The target was a STAS domain-containing protein from Pseudomonadota, possibly a single domain of it.

Target sequence: MSQMTVEDANTWHLSGELTFATVSALFAELHQRAQQTWPQTIDLRDVTHTDSAGLALLIELRRQTQNSPLVFRNLPTQMMTLANVHSVQALLI

Starting nanobody (VHH), numbered sequentially along the chain: QVQLQESGGGLVQPGGSLRLSCIASGRTSSINGMGWFRQVPGKERTFVSGIIWNFGDTYYVNSVKGRFTISRDRAKNTVYLQMNSLKPEDTAVYYCAAFVLSTAKTYWGQGTQVTVSS

In silico complex, binder last:
């Protein structure tokens, strides 16, 4: 279970689970929304569970916005732990 | 642009084992994860197990933990599902799935039937 909502003009809000079971549908929704413009910020304060599929999603989002990189706000501790285990923390900050 | 082909399904008695295989072809370098979903007639496909391709991390739905093991052969672009201690409720069509985040696409195989019956 995952959701994306628009919080304000340049901030999107992700909630629920960012896991193998959810990231493909979530990313399709994000991609559809971003057809014209990615936000400046994605807020993760209400993400309740994540795994390394969720980590892969955030890394790909940063790769697609290299020229004006997305800011991730309120990264879950679980996500930062996974990033450290795989030595990719720099890709999220 | 990614094609998936499953194999390894069949009929097995309760407590038995099967090993499913899925080989990916096409633009496989862009695959972020591969895994297995299953579907019984009249219901939605549900997640079984997955592996994040570059990280190697594996995940399972609770009902199969300790019985199923997912693994990969990166050189062959193949994912495997070892299914042990099979139960009648594991009966389903098993679909291989691959997701590609760069294009927001999920690819599916044609499915392989697993039947657990005495």
């Amino acid at each position: 279970m995952s959701q994306m909502t628009v919080e304000d003009a340049n901030t999107w809000h992700l909630s629920g689970e960012l896991t193998f079971a959810t990231v493909s549908a979530l990313f399709a929704e994000l991609h559809q929304r971003a057809q014209q413009t990615w936000p400046q910020t994605i807020d993760l304060r209400d993400v309740t569970h994540t795994d390394s599929a969720g980590l892969a999603l955030l890394i790909e989002l940063r790769r697609q916005t290299q020229n004006s990189p997305l800011v991730f706000r309120n990264l879950p501790t679980q996500m930062m732990t996974l990033a450290n285990v795989h030595s990719v923390q720099a890709l999220l900050i | 642009q990614v094609q998936l082909q499953e194999s390894g399904g069949g009929l097995v008695q309760p407590g038995g084992s099967l090993r499913l295989s899925c080989i990916a072809s096409g633009r496989t370098s862009s695959i972020n994860g591969m895994g297995w979903f299953r579907q019984v007639p009249g219901k939605e496909r549900t997640f079984v197990s997955g592996i994040i391709w570059n990280f190697g991390d594996t995940y399972y739905v609770n009902s199969v933990k300790g019985r199923f093991t997912i693994s990969r052969d990166r050189a062959k672009n193949t994912v495997y599902l070892q299914m042990n201690s099979l139960k009648p409720e594991d009966t389903a069509v098993y679909y291989c799935a691959a997701f590609v985040l760069s294009t927001a696409k999920t690819y599916w195989g044609q499915g392989t039937q697993v039947t657990v019956s005495s």

Every structure and binding outcome here came from computation, not from experiment.

In the first trial, the starting nanobody served as the template and received Tyr59Phe in CDR2 and Leu101Val in CDR3. In silico, the pair greatly lowered affinity for the target. Binder Tyr59 had rested against target Asp51 and hydrogen-bonded to the backbone and side chain of target Ser52, while binder Leu101 had lain against target Phe27, Ala56, Leu57 and Glu60. Phenylalanine lacks the tyrosine hydroxyl and valine has a shorter reach than leucine, so either change could have been costly. The variant could not be placed reliably on the target, and neither change was kept.

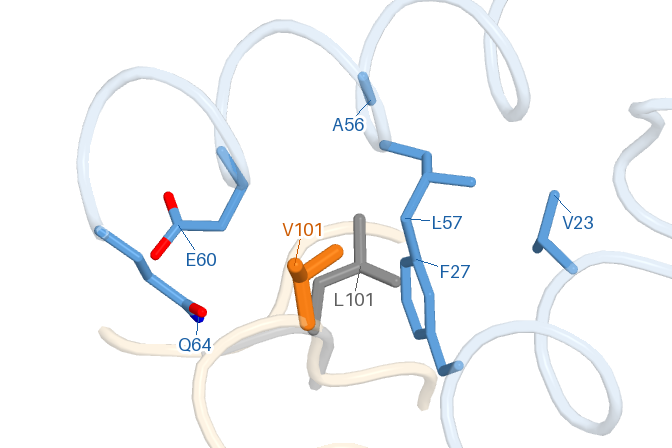
Leu101Val, with the old side chain in gray, the new one in orange, and target residues including Phe27, Ala56, Leu57 and Glu60 in blue. Throughout, dashed lines are the polar contacts of just the one model drawn; the description keeps to bonds found in a majority of the models.

Given Leu101Phe alone, the second trial's variant was expected to fall short of the template in binding the target. The ring kept all of the leucine's partners and also reached target Val23. An aromatic group is a reasonable match for this largely nonpolar helical surface, and the contacts did not explain the decline. The template stayed as it was.

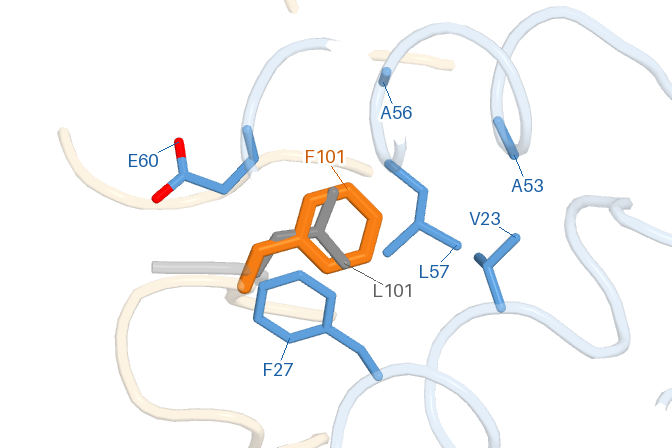
Leu101Phe among target Val23, Phe27, Ala56, Leu57 and Glu60.

The third trial combined Gly33Ala in CDR1 with Ile52Leu in CDR2, and our model suggested that this severely hindered recognition of the target. Binder Gly33 had only grazed target Phe20, whereas binder Ile52 had fitted against target Phe20, Ser52 and Ala53. Moving the side-chain branch at binder position 52 may have spoiled that fit. With no dependable structure for the variant, however, the effects of the two changes could not be separated, and both were dropped.

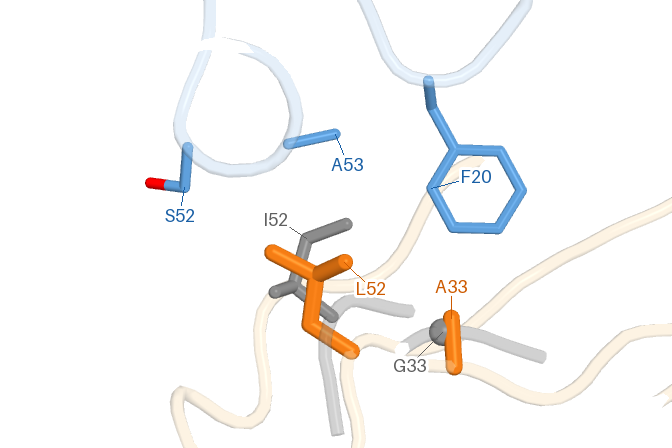
Ile52Leu and Gly33Ala beside target Phe20, Ser52 and Ala53.

The fourth trial, Phe55Leu in CDR2, lowered the computed affinity. Binder Phe55 had spanned target Ser52, Leu55 and His86, but leucine retained only the histidine. Farther away, binder Leu101 lost target Leu57 and binder Ala104 lost target Ala28. The broad ring probably helped seat the nanobody in a way that a smaller hydrophobic group could not, and it remained in the template.

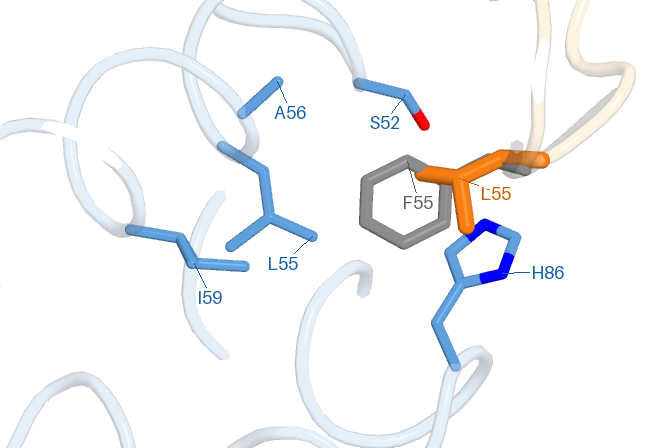
Phe55Leu with target Ser52, Leu55 and His86.

With Gly33Leu in CDR1 and Val100Leu and Leu101Phe in CDR3, the fifth trial's variant was expected to surpass the template in binding. Binder Leu33 gave target Phe20 a nonpolar side chain to lean on, which glycine could not offer. Binder position 100 made no lasting contact before or after, and binder Phe101 met the same residues as the leucine it replaced.

Other contacts shifted too. Binder Tyr59 gained target Phe20 but lost its hydrogen bond to the side chain of target Ser52, binder Phe99 traded target Phe20 for Phe27, and the binder's framework residue Phe47 lost target Ala21. Filling the space beside target Phe20 was a plausible source of the gain, although no single change could be credited. All three entered the template.

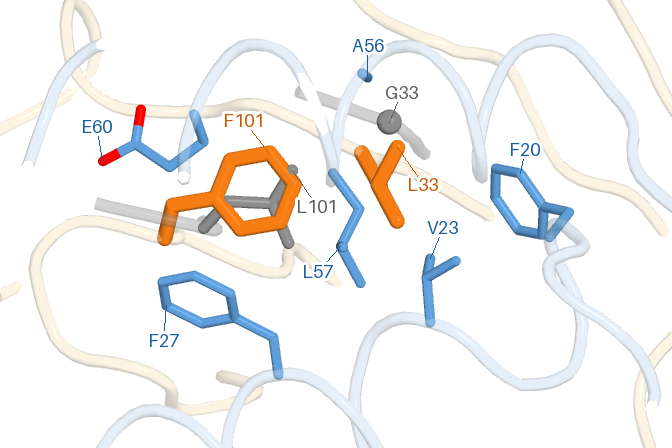
Leu101Phe and Gly33Leu with target Phe20, Phe27, Ala56, Leu57 and Glu60.

The sixth trial made the reversion Phe101Leu, which our model suggested strongly hindered recognition. Leucine still touched target Phe27, Ala56 and Glu60 but no longer reached Leu57. New contacts from binder Leu33 to target Ala53 and from binder Tyr59 to target Ser52 did not compensate, so the phenylalanine stayed. Set beside the second trial, this showed that the preference at binder position 101 depended on its surroundings: the ring was favored with Leu33 and Leu100 in the binder, but not in the starting sequence.

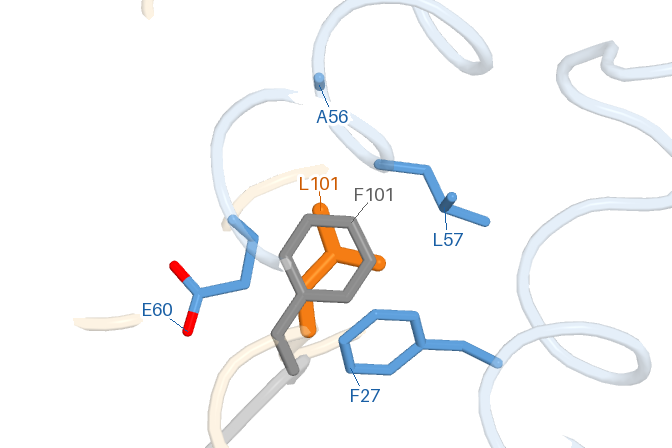
Phe101Leu against target Phe27, Ala56, Leu57 and Glu60.

In the seventh trial, the CDR3 changes Phe99Leu and Ala104Pro sharply reduced affinity in silico. Binder position 99 kept target Ser24 but lost Phe27, and binder position 104 kept target Phe27 and His31 but lost Ala28. Binder Leu33 and Tyr59 picked up the same contacts as in the sixth trial. Losing a contact between aromatic rings may have mattered, as may proline's restriction of the loop backbone. Neither change was carried forward.

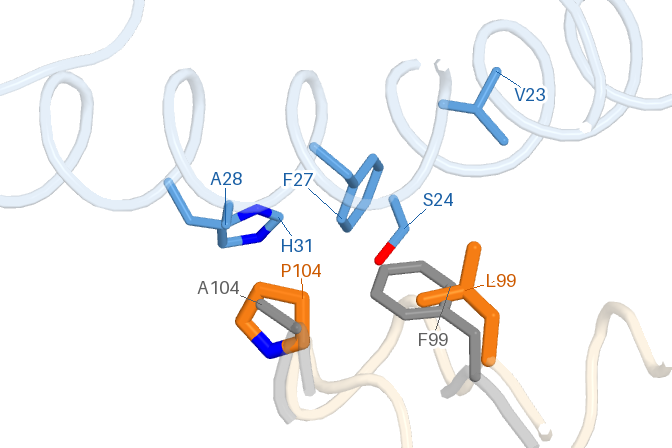
Ala104Pro and Phe99Leu alongside target Ser24, Phe27, Ala28 and His31.

Given Asn32Ser in CDR1 and Thr106Trp in CDR3, the eighth trial's variant was expected to bind better than the template. Binder Thr106 had by now only brushed target Ser24, whereas tryptophan both lay against it and hydrogen-bonded to it. An indole suits a small polar partner because it offers a wide face together with an NH donor. Binder position 32 had no persistent contact in either form, which made the tryptophan the likelier contributor, though it was not tested alone. Both changes joined the template.

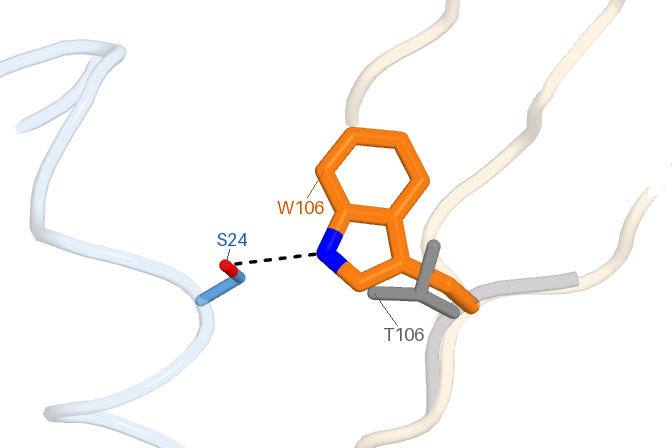
Thr106Trp next to target Ser24.

The ninth trial introduced Leu33Glu in CDR1, Ile51Leu in CDR2 and Ser102Pro in CDR3, and the model pointed to much poorer recognition. The nanobody sat differently on the target. Binder Glu33 still touched target Phe20, but its negative charge lay close to that of target Asp51. Binder position 51 lost its faint contact with target Phe20, and binder position 102 went from skimming target His31 to skimming Ala56. Charge repulsion was a likely factor, but the other changes could also have contributed, and the template was retained.

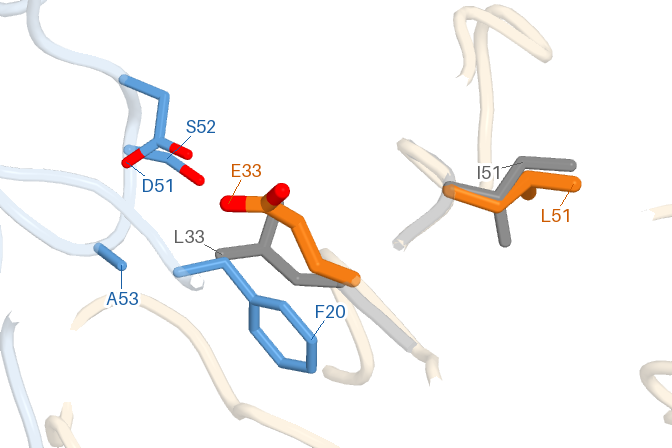
Leu33Glu and Ile51Leu near target Phe20 and Asp51, with the old binder laid onto the new pose.

The tenth trial, Ile31Asn in CDR1, raised the predicted affinity. Isoleucine had found no steady partner, but asparagine hydrogen-bonded to the backbone of target Ala56 and to target Glu60. Its amide apparently made use of polar groups on this helix that a hydrocarbon could not engage. Binder Phe55 also gained target Ile59 and binder Phe101 gained target Val23, while binder Ala104 let go of target Ala28. This variant became the template.

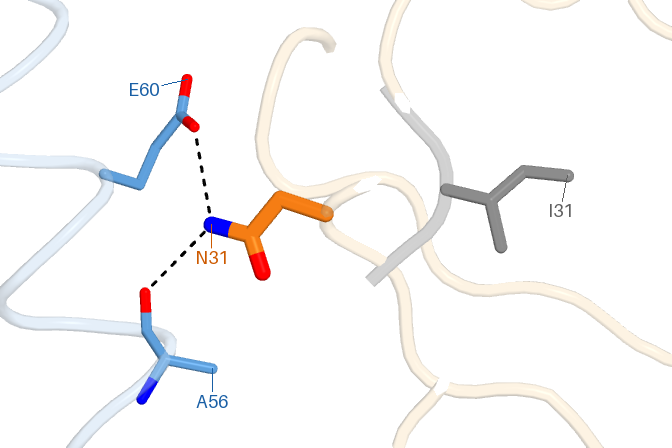
Ile31Asn with target Ala56 and Glu60, the old binder superimposed on the new pose.

Carrying Gly50Asp in CDR2, the eleventh trial's variant was expected to fall far short of the template in binding. Both glycine and aspartate made only marginal contact with target Phe20, so the contacts offered little explanation. There may have been too little room for a side chain, or a cost to placing a charge in nonpolar surroundings. Glycine was kept.

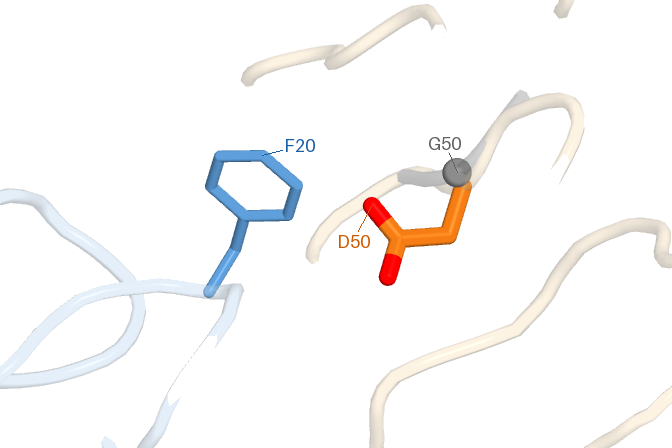
Gly50Asp near target Phe20.

The twelfth trial tested the neighboring change Ile51Trp, which our model suggested hindered recognition. Despite its size, tryptophan only grazed target Phe20, just as isoleucine had, and binder Phe55 lost target Ile59. The extra bulk may have disturbed CDR2 without adding useful surface, and it was not adopted.

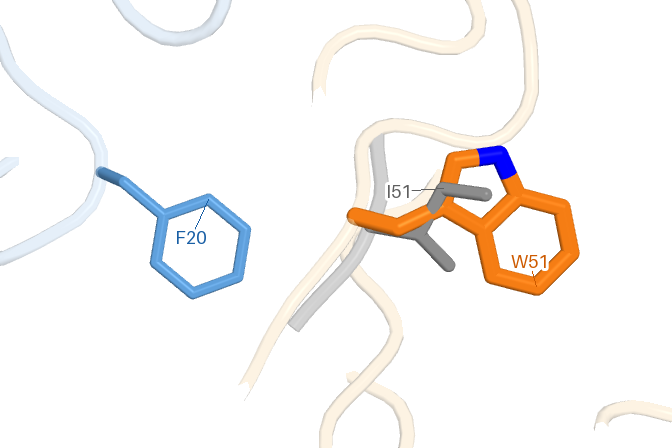
Ile51Trp near target Phe20.

In the thirteenth trial, Ile52Tyr lowered affinity in silico. Tyrosine kept target Ser52 but exchanged target Phe20 and Ala53 for Ala56. Binder Phe55 in turn lost target Ser52 and Ala56, and binder Tyr59 switched its hydrogen bond from target Asp51 to Ser52. The longer side chain seemed to intrude on its neighbor's space while vacating the spot that isoleucine had filled. The template was unchanged.

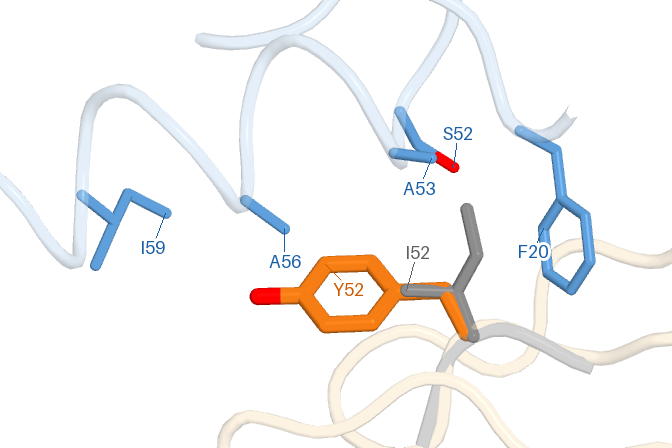
Ile52Tyr among target Phe20, Ser52, Ala53 and Ala56.

Given Tyr59Lys, the fourteenth trial's variant was expected to roughly equal the template in binding. Lysine preserved the packing with target Phe20 and Asp51 and replaced the hydrogen bond to that aspartate with a salt bridge. Binder Leu33 also gained target Ala53. Lysine's hydrocarbon stem and charged tip apparently did much the same work as tyrosine's ring and hydroxyl. With no clear advantage to the change, tyrosine stayed.

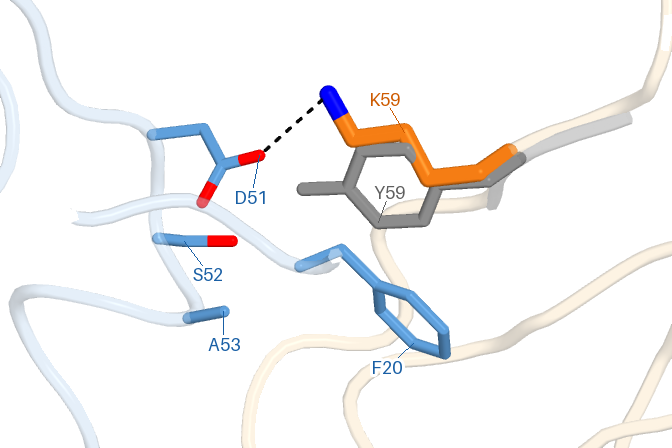
Tyr59Lys beside target Phe20 and Asp51.

The fifteenth trial brought together Asp57Glu and Tyr59Trp in CDR2 and Phe99Val in CDR3, and modelled recognition was far weaker. Binder Asp57 had hydrogen-bonded to target Ser52 and His86, binder Tyr59 had engaged target Phe20 and Asp51, and binder Phe99 had covered target Ser24 and Phe27. A longer acid, a bulkier ring and a smaller hydrophobic group could each have upset those fits. No trustworthy complex emerged to distinguish among them, and all three were discarded.

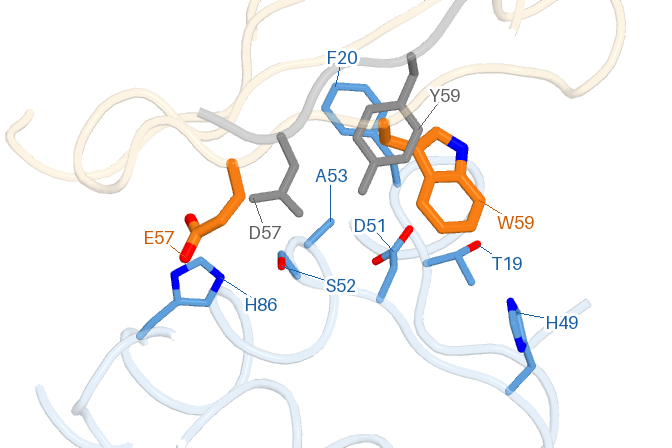
Tyr59Trp and Asp57Glu with target Phe20, Asp51, Ser52 and His86.

In the sixteenth trial, Asn31Thr and Phe55Asn greatly lowered the computed affinity. Binder Thr31 remained near target Ala56 and Glu60 but formed neither hydrogen bond, probably because its reach was shorter. Binder Phe55 had covered target Ser52, Leu55, Ala56, Ile59 and His86, of which the small, polar asparagine held only the histidine. Elsewhere, binder Asp57 lost its packing with target Ser52, and binder Tyr59 moved its hydrogen bond from target Asp51 to Ser52. Binder Phe101 lost target Val23, though its backbone gained a hydrogen bond to target Gln64. Both changes removed contacts, so the loss could not be assigned to either, and neither was kept.

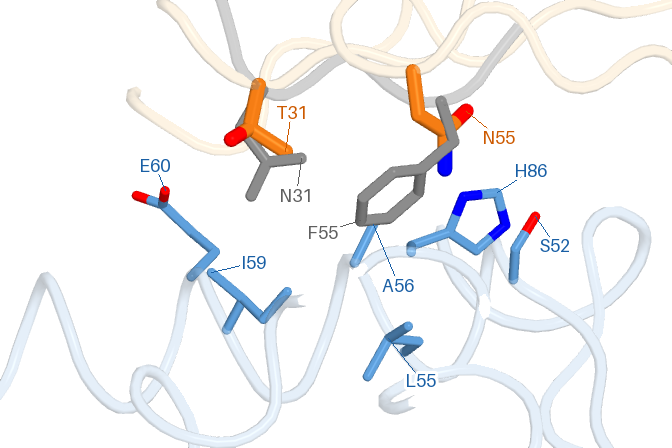
Phe55Asn and Asn31Thr with target Leu55, Ala56, Ile59, Glu60 and His86.

The best design overall was the template established in the tenth trial, carrying Ile31Asn, Asn32Ser, Gly33Leu, Val100Leu, Leu101Phe and Thr106Trp. It was predicted to bind far better than the starting nanobody, and its interface was modelled with confidence.

Final sequence: QVQLQESGGGLVQPGGSLRLSCIASGRTSSNSLMGWFRQVPGKERTFVSGIIWNFGDTYYVNSVKGRFTISRDRAKNTVYLQMNSLKPEDTAVYYCAAFLFSTAKWYWGQGTQVTVSS

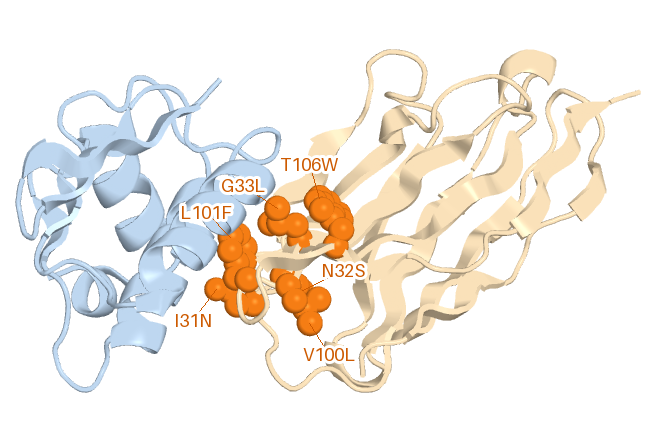
The whole final complex, with the target in pale blue, the binder in pale orange and the side chains that differ from the start as orange spheres.

Taken together, the predictions favored a binder that surrounded target Phe20 with nonpolar surface, supplied by binder Leu33, Phe47, Ile52 and the ring of Tyr59. Along the target's helices they favored aromatic side chains: binder Phe55 over target Leu55, Ala56, Ile59 and His86, binder Phe99 on target Ser24 and Phe27, and binder Phe101 across target Val23, Phe27, Ala56, Leu57 and Glu60. That last ring was preferred to leucine only once the binder also had Leu33 and Leu100. Binder Ala104 provided a small contact surface for target Phe27 and His31.

Around this packing, the predictions favored polar groups of suitable reach: binder Asn31 for target Ala56 and Glu60, binder Asp57 for target Ser52 and His86, binder Trp106 for target Ser24, and either tyrosine or lysine at binder position 59 for target Asp51. They disfavored shrinking the binder's interface phenylalanines and putting bulky aromatics at binder positions 51 or 52. They also argued against new acidic side chains near target Phe20 and Asp51, directly at binder position 50 and less certainly at 33. Prolines in CDR3 appeared only in unfavorable combinations, so their own effect remained unresolved.